# Designing a minibinder against FlhF

The target is the flagellar biosynthesis regulator FlhF from Phyllobacteriaceae, possibly a single domain of it.

Target sequence: MLNFAYLDALEDDQSSARDSERQIYQKALDLINEAECGEASIGARSEAIHFNIRMWSFFMEDLARPDNACAAEFKAGFISVGIFVLKRLQAMRNDPKLDFTAVKEINETILAGLGRENENLS

Starting binder: MSEYEEFKEEVKRRLAENPEARERARSLLRSGDIKGAARFVRRLIGDEDDSDSPEENPAFLLILIAVLIEIFLQ

Here is the predicted structure of the unmutated complex.
Amino acid sequence: MLNFAYLDALEDDQSSARDSERQIYQKALDLINEAECGEASIGARSEAIHFNIRMWSFFMEDLARPDNACAAEFKAGFISVGIFVLKRLQAMRNDPKLDFTAVKEINETILAGLGRENENLS
Amino acid sequence: MSEYEEFKEEVKRRLAENPEARERARSLLRSGDIKGAARFVRRLIGDEDDSDSPEENPAFLLILIAVLIEIFLQ
Repeated sequence: MLNFAYLDALEDDQSSARDSERQIYQKALDLINEAECGEASIGARSEAIHFNIRMWSFFMEDLARPDNACAAEFKAGFISVGIFVLKRLQAMRNDPKLDFTAVKEINETILAGLGRENENLS
Repeated sequence: MSEYEEFKEEVKRRLAENPEARERARSLLRSGDIKGAARFVRRLIGDEDDSDSPEENPAFLLILIAVLIEIFLQ
């Protein structure tokens, strides 16, 4: 049975910290969706790429903290995901044919994990 | 050996046994269909019953995504 302690550790903080993380991932997705809209502004793609690079860099730094509750073996897998996402975003800066699909799907999966604990409050 | 590493080795073994499935999973990842690749492999390695709902544990899906990236994209 796999242990998903990393996602549980993300929910280990007070609910206001979880709301802030959810807002950050939601903004990353909002910027992607606006960049993919038919009337996207000239800088929308670059803004979406840049925000997602900063978010994932911060996320990976947070994961590396020694007081993080996430199991060490699980951290290696998520670091590999983050490296992939960052490499994809860099490639997208130089190739307009590459889209956000992979990055968007990964962000959505993380956001869904952050949201599950709150749905039982009502 | 960690639980994550055991799972990764099991996925590698199951994909090696089925070259057509391995190539399909790789193609999905390279095209950017990350969830599609993970769902395909999940069904390949763990489907005992006819469960057609994709409403699934996001933590497990993320673990599988990480494993596939390490297998194919590292």

Every structure here is computed, and the effect of each substitution is inferred from those predictions rather than measured.

## Binder positions facing target Phe84 and Glu73

Trial 1 combines Glu3Ala and Ile34Phe, and predicted affinity falls relative to the parent, here the starting binder. Binder Glu3, in helix 1, has no consistent contact with the target. Ile34, in helix 3, rests against target Ala102 and forms a backbone hydrogen bond to Glu105. The variant cannot be placed reliably on the target, so neither substitution can be singled out.

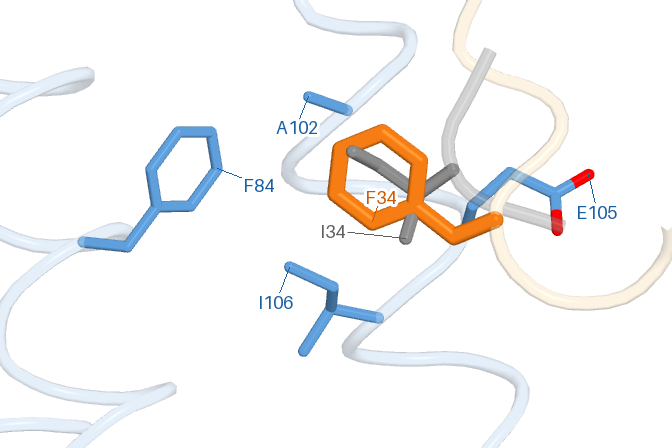
Ile34Phe beside target Phe84, Ala102, Glu105 and Ile106, with the old side chain gray, the new one orange and target residues blue. The close-ups each come from a single predicted structure, whose polar contacts are dashed; only those that persist from model to model count as bonds in the text.

Trial 2 makes Phe60Leu, Leu61Val and Ile69Phe in helix 4, and leaves predicted affinity greatly diminished. In the parent, Leu61 meets target Thr109, Ile69 lies against target Val81 and Phe84, and Phe60 has no stable contact. No dependable complex emerges. A ring at position 69 may crowd the hydrophobic patch, though a shorter, less helix-friendly valine at 61 could also contribute.

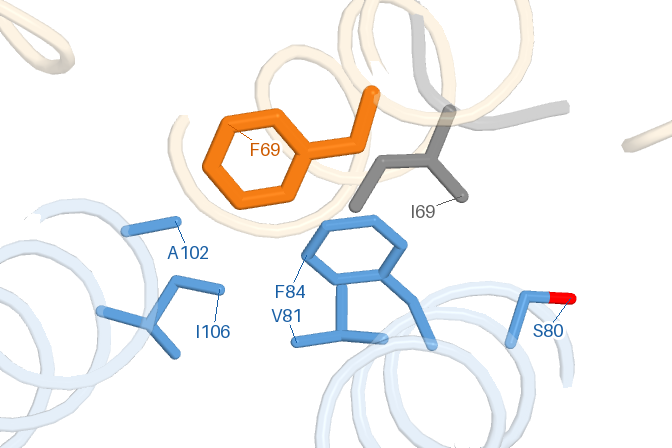
Ile69Phe with target Ser80, Val81, Phe84, Ala102 and Ile106.

In trial 3, the Tyr4Phe and Glu70Asn variant is expected to associate less readily than the parent. Binder Tyr4 sits against target Glu73 and Gly77, while Glu70 touches and hydrogen bonds to target Ser80. The variant loses the tyrosine hydroxyl and has a shorter, neutral residue at 70 that may not reach the serine, but its placement is too uncertain to confirm this.

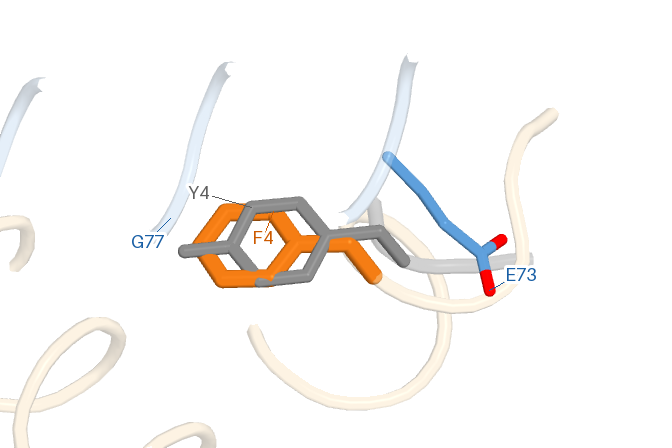
Tyr4Phe near target Glu73 and Gly77.

Trial 4 takes Tyr4Phe alone, and its computed binding is judged worse than the parent's. The docking is again uncertain. Removing the hydroxyl is therefore enough to hurt the prediction in this background, perhaps because a polar tip suits the neighborhood of target Glu73. The previous loss need not have come from Glu70Asn.

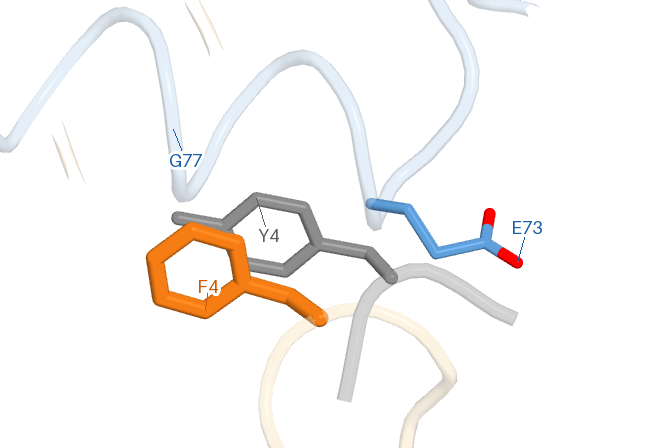
The single substitution Tyr4Phe, with target Glu73 and Gly77.

## Helix 4 and the flanking contacts

With Ala66Gly in trial 5, modelled binding appears essentially unaffected. The binder's alanine sits against target Gly77, whereas glycine only grazes Gly77, Ser80 and Val81. Other contacts shift: binder Tyr4 reaches target Ala76, Ala59 reaches Phe74, and Leu62 trades Thr109 for Val81. These adjustments may offset the missing methyl group. With no clear gain, the parent keeps Ala66.

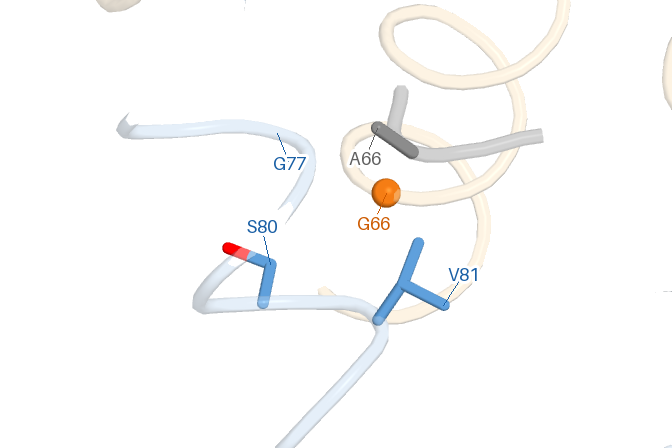
Ala66Gly opposite target Gly77, Ser80 and Val81.

Trial 6, Pro58Met with Leu62Ala, is predicted to be highly detrimental. Binder Pro58, at the start of helix 4, fits against target Ala112 and Gly113, and Leu62 reaches target Phe78, Thr109 and Ile110. The variant finds no convincing position. Alanine would leave much of that hydrophobic site empty, and methionine replaces a compact, rigid ring with a long, flexible chain. Either could account for the loss.

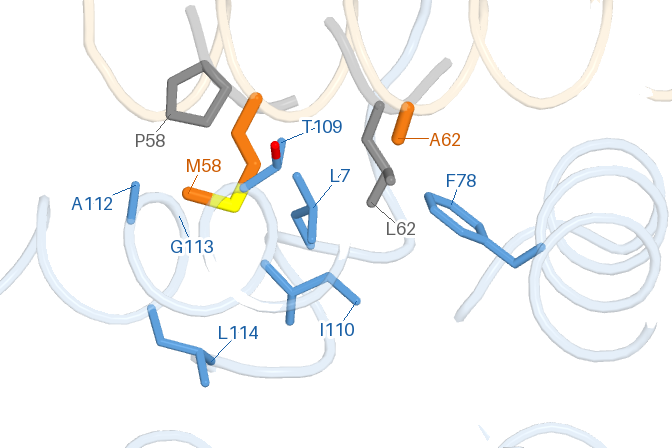
Leu62Ala and Pro58Met laid onto the parent's pose, near target Phe78, Thr109, Ile110, Ala112 and Gly113.

Following Glu3Phe in trial 7, predicted affinity decreases. Binder Glu3 has no lasting target contact to lose, and the variant's binding mode is unresolved, so contacts do not explain the result. Placing a large hydrophobic group at the edge of the interface brings no predicted benefit here.

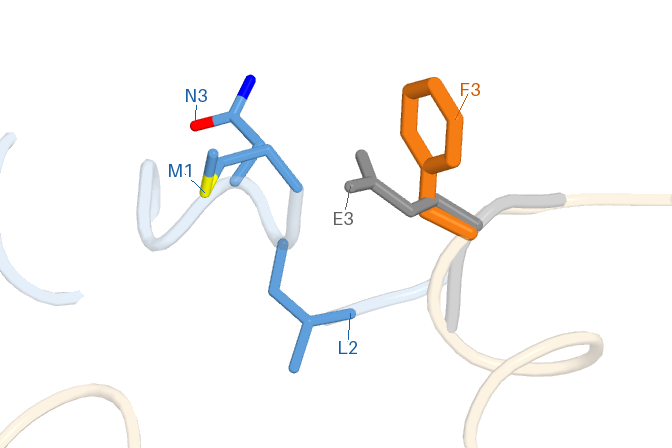
Glu3Phe laid onto the parent's pose, near target Met1, Leu2 and Asn3.

Trial 8 pairs Lys35Ala with Pro58Ala, and computed affinity is far below the parent's. Binder Lys35 lies along target Glu105, hydrogen bonds to it through the backbone, and forms a salt bridge with Glu108. Alanine cannot supply that charge, and at position 58 it offers less surface than proline to target Ala112 and Gly113. The complex is no longer modelled reliably, and the two effects cannot be separated.

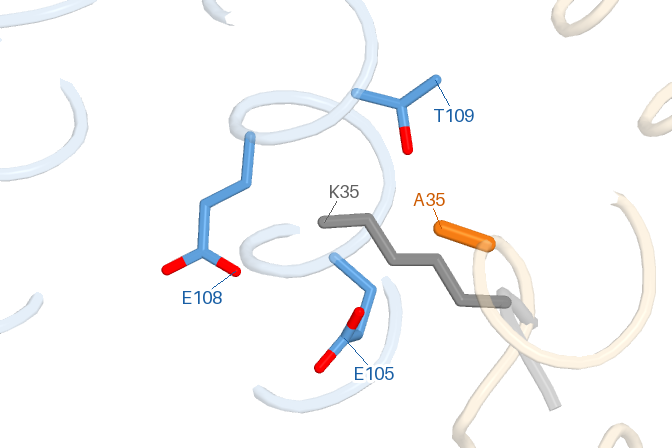
Lys35Ala beside target Glu105, Glu108 and Thr109.

## The rim and the surface around target Glu105

In trial 9, the variant with Glu3Ala, Phe7Leu and Asp33Arg is expected to associate more readily than the parent. Binder Asp33, in the loop before helix 3, places a negative charge close to target Glu105. Arginine removes that like-charge pairing, although it only brushes the glutamate. Ala3 lightly touches target Glu73, and position 7 has no consistent contact before or after. Less repulsion from an acidic surface is a plausible explanation, but no substitution is isolated. All three are carried into the new parent.

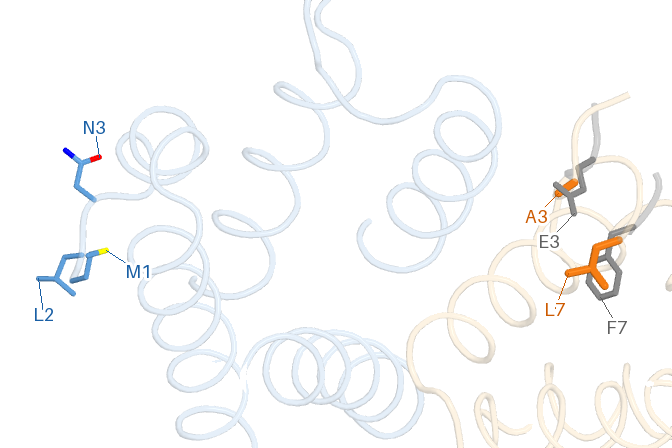
Glu3Ala and Phe7Leu, with target Met1, Leu2 and Asn3.

Trial 10 introduces Asn57Gln, Ile65Lys and Ile69Val, and its modelled binding is judged much worse. In the parent, loop residue Asn57 just reaches target Arg116, Ile65 rests on Thr109, and Ile69 covers Val81 and Phe84. The variant has no trustworthy placement. Lysine may bring a charge into a closely packed region, while valine would cover less of the hydrophobic patch.

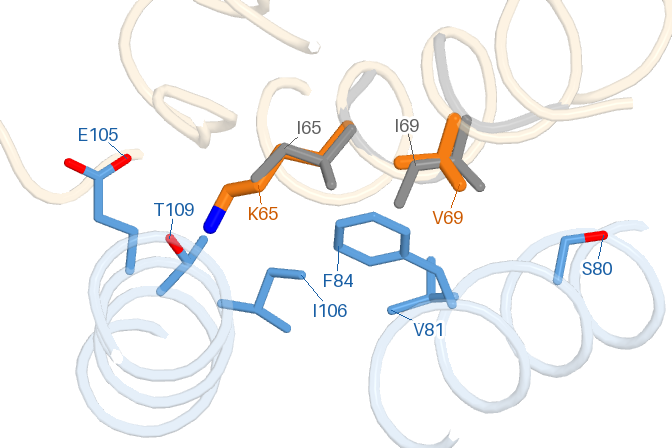
Ile69Val and Ile65Lys laid onto the parent's pose, near target Val81, Phe84, Ile106 and Thr109.

With Ser2Asn in trial 11, predicted binding appears about the same. Binder Ser2 touches target Glu73, and the asparagine makes no persistent contact. This suggests that the contact at the binder's amino terminus contributes little. The parent keeps its serine.

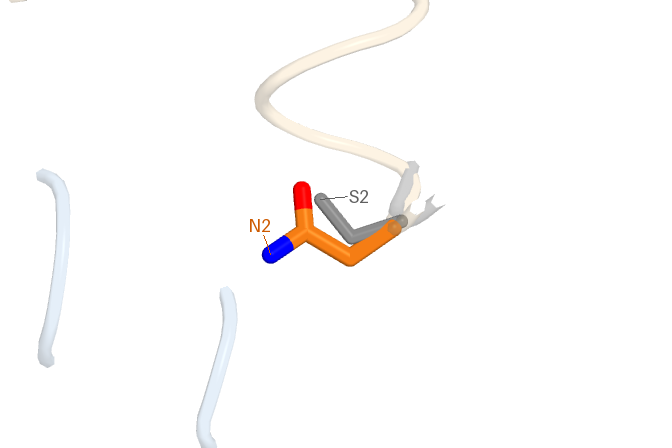
Ser2Asn, with the old binder laid onto the new pose and no target residue close enough to be drawn.

Trial 12 applies Ala21His, Ile34Leu and Lys35Ala, a set predicted to be detrimental. Position 21, in helix 2, stays out of steady contact. Leu34 keeps the isoleucine's contacts and adds target Phe84 and Ile106. Ala35 retains the backbone hydrogen bond to Glu105 but gives up the packing there and the salt bridge to Glu108. Binder Leu62 and Ile65 also come away from target Thr109. These losses seem to outweigh the broader hydrophobic contact at 34.

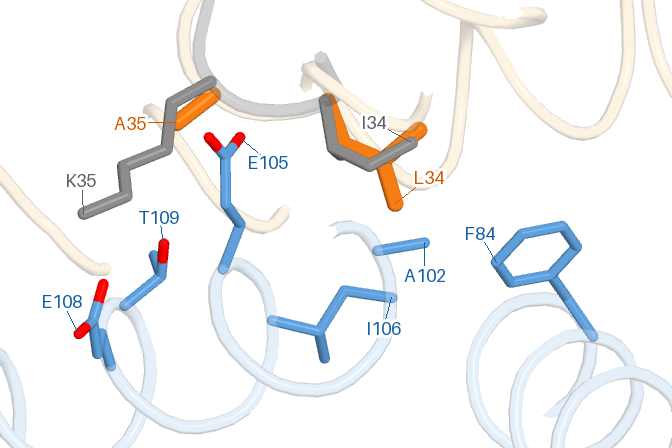
Ile34Leu and Lys35Ala facing target Phe84, Ala102, Glu105, Ile106 and Glu108.

## Contacts near target Gly113 and Gly77

Following Pro58Ala and Ile69Leu in trial 13, predicted affinity drops sharply. In this parent, Pro58 contacts target Arg116 as well as Ala112 and Gly113, and Ile69 still lies on Val81 and Phe84. The variant's position is unresolved. Leucine preserves size and hydrophobicity but moves the branch point, so a requirement for exact shape is possible. Losing the proline could equally be responsible, since every variant so far that replaces it fares very poorly.

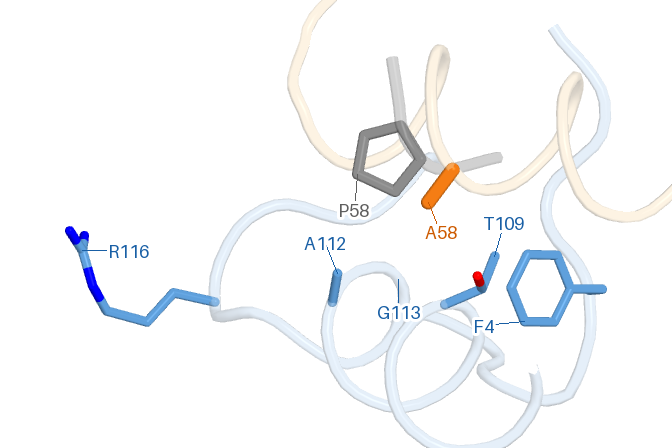
Pro58Ala near target Phe4, Thr109, Ala112, Gly113 and Arg116.

Trial 14 brings together Tyr4Asn, Gly32Ser and Ala66Ile, with expected affinity heavily diminished. The parent's Tyr4 spans target Glu73, Phe74 and Gly77, its Gly32 skims Thr101, Ala102 and Glu105, and its Ala66 faces Gly77. No reliable complex forms in the prediction. Asparagine removes the aromatic surface, serine may disturb the loop, and isoleucine may be too bulky where the helices approach closely.

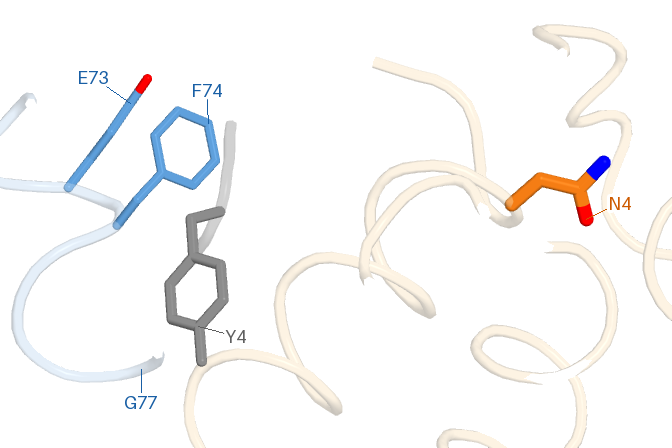
Tyr4Asn laid onto the parent's pose, beside target Glu73, Phe74 and Gly77.

In trial 15, the Tyr4Phe and Arg33Lys variant is predicted to associate less readily than the parent. Binder Phe4 keeps target Gly77 but loses Glu73 and Phe74. Lys33, like the arginine, is positive and only lightly touches target Glu105. Binder Leu62 also shifts from Thr109 to Val81. The smaller footprint at position 4 could contribute, though the lysine's share is unknown.

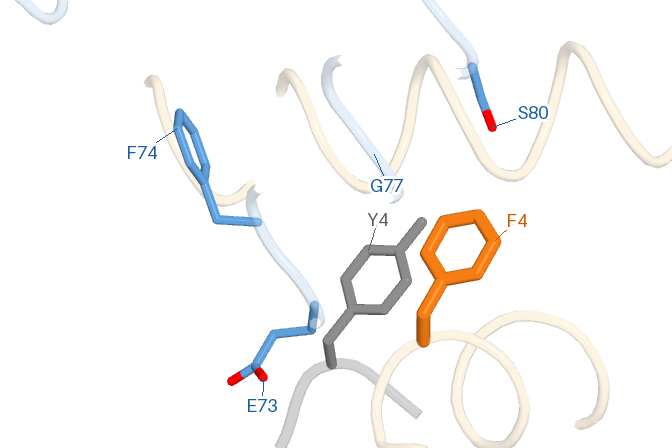
Tyr4Phe with target Glu73, Phe74, Gly77 and Ser80.

## The turn into helix 3 and its surroundings

Trial 16 combines Gly32Phe and Ile34Val, and computed binding is judged far worse. Binder Gly32 passes close to target Thr101, Ala102 and Glu105, where a ring might clash or strain a loop shaped around glycine. Valine offers less surface than Ile34 to the region around target Ala102. Both explanations are tentative because the variant cannot be docked with confidence.

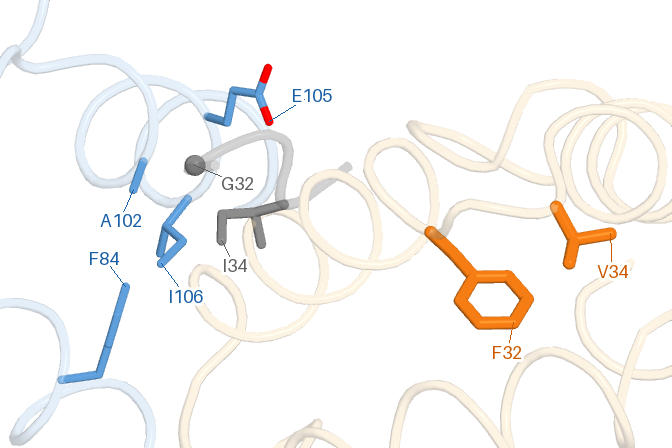
Ile34Val and Gly32Phe laid onto the parent's pose, near target Phe84, Ala102, Glu105 and Ile106.

With Tyr4Phe and Leu29Ala in trial 17, predicted binding appears enhanced. Binder Phe4 again keeps only target Gly77, and position 29, in helix 2, has no regular target contact as either residue. Elsewhere, binder Ile65 gains target Ile106 and Ile34 loses Ala102. These contacts do not clearly explain the gain. Since Tyr4Phe accompanies losses in its earlier trials, Leu29Ala may be changing how the binder's helices settle, but it is not tested alone. Both substitutions enter the parent.

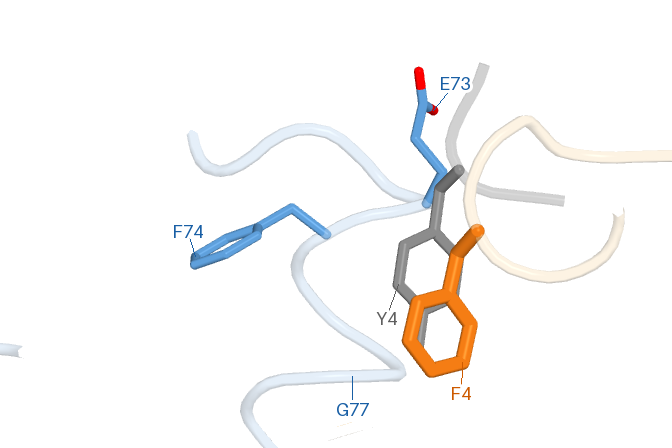
Tyr4Phe alongside target Glu73, Phe74 and Gly77.

Trial 18 applies Ile34Phe alone, which is predicted to be beneficial. In this parent, Ile34 contributes only its backbone hydrogen bond to target Glu105. Phenylalanine keeps that bond and reaches target Phe84, Ala102 and Ile106, while binder Leu61 loses Thr109. The larger ring probably fills hydrophobic space that isoleucine leaves open, and it is carried forward. The same substitution accompanies a loss in trial 1, and Glu3Ala is present in both variants, so its value appears to depend on the intervening changes.

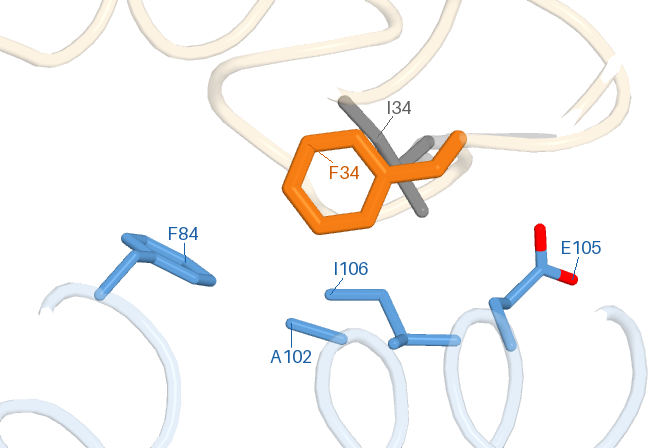
Ile34Phe among target Phe84, Ala102, Glu105 and Ile106.

Following Lys35Ala in trial 19, predicted affinity decreases steeply. The backbone hydrogen bond to target Glu105 survives, but the side-chain contact with Glu105 and the salt bridge to Glu108 disappear. With no other substitution present, the loss can be assigned to removing the lysine side chain, which probably also contributes to the results of trials 8 and 12. The parent keeps Lys35.

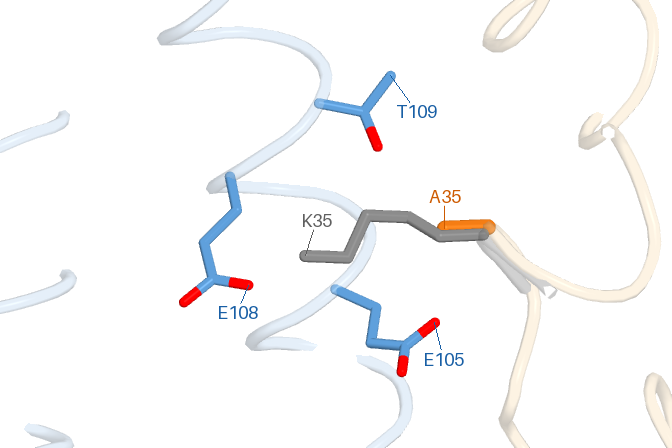
The single substitution Lys35Ala, with target Glu105, Glu108 and Thr109.

## What the target wants

The best design is the trial 18 variant, carrying Glu3Ala, Tyr4Phe, Phe7Leu, Leu29Ala, Asp33Arg and Ile34Phe. Its interface is modelled with confidence, and it is predicted to bind far better than the starting binder.

Final binder: MSAFEELKEEVKRRLAENPEARERARSLARSGRFKGAARFVRRLIGDEDDSDSPEENPAFLLILIAVLIEIFLQ

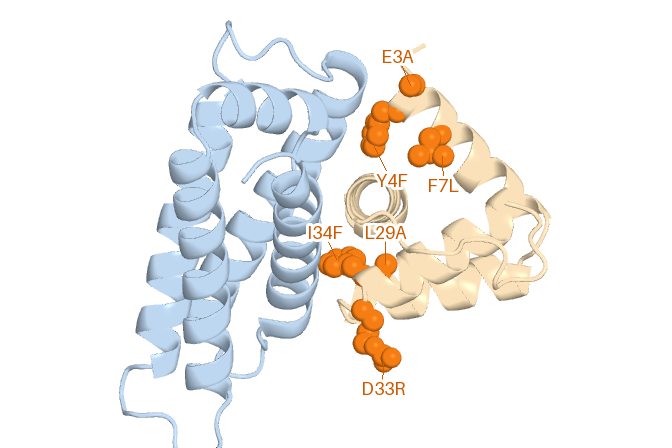
The whole final complex, with the target pale blue, the binder pale orange and side chains that differ from the start as orange spheres.

The predictions favor keeping the hydrophobic face of binder helix 4 as it starts. Pro58 sits against target Ala112, Gly113 and Arg116, and Leu62 against Phe78, Thr109 and Ile110. Binder Ile63 meets target Phe74 and Phe78, Ile65 meets Thr109, Ile69 covers Val81 and Phe84, and Leu73 also reaches Phe84. Position 66 appears to need a small residue opposite target Gly77, with alanine and glycine about equal. Polar contacts border this face: binder Glu70 hydrogen bonds to target Ser80, and Glu55 and Glu56 engage target Arg116 through a salt bridge and a backbone hydrogen bond, respectively.

The clearest evidence concerns helix 3. In the final background, the predictions favor phenylalanine at 34 for the patch formed by target Phe84, Ala102 and Ile106, and the long, positive lysine at 35 for Glu105 and Glu108. Arginine at 33 suits the same acidic surface, though its support comes from combined substitutions. In helix 1, the favored design places a small residue at 3 and an aromatic ring at 4 near target Phe74 and Gly77, with phenylalanine improving on tyrosine only alongside Leu29Ala.

Above all, the predictions argue against trimming Lys35 to alanine. They also disfavor phenylalanine at 3 and, with less certainty because the substitutions come in groups, replacing Gly32, Pro58 or Ile69, shrinking Leu62, putting a charge at 65 or adding bulk at 66.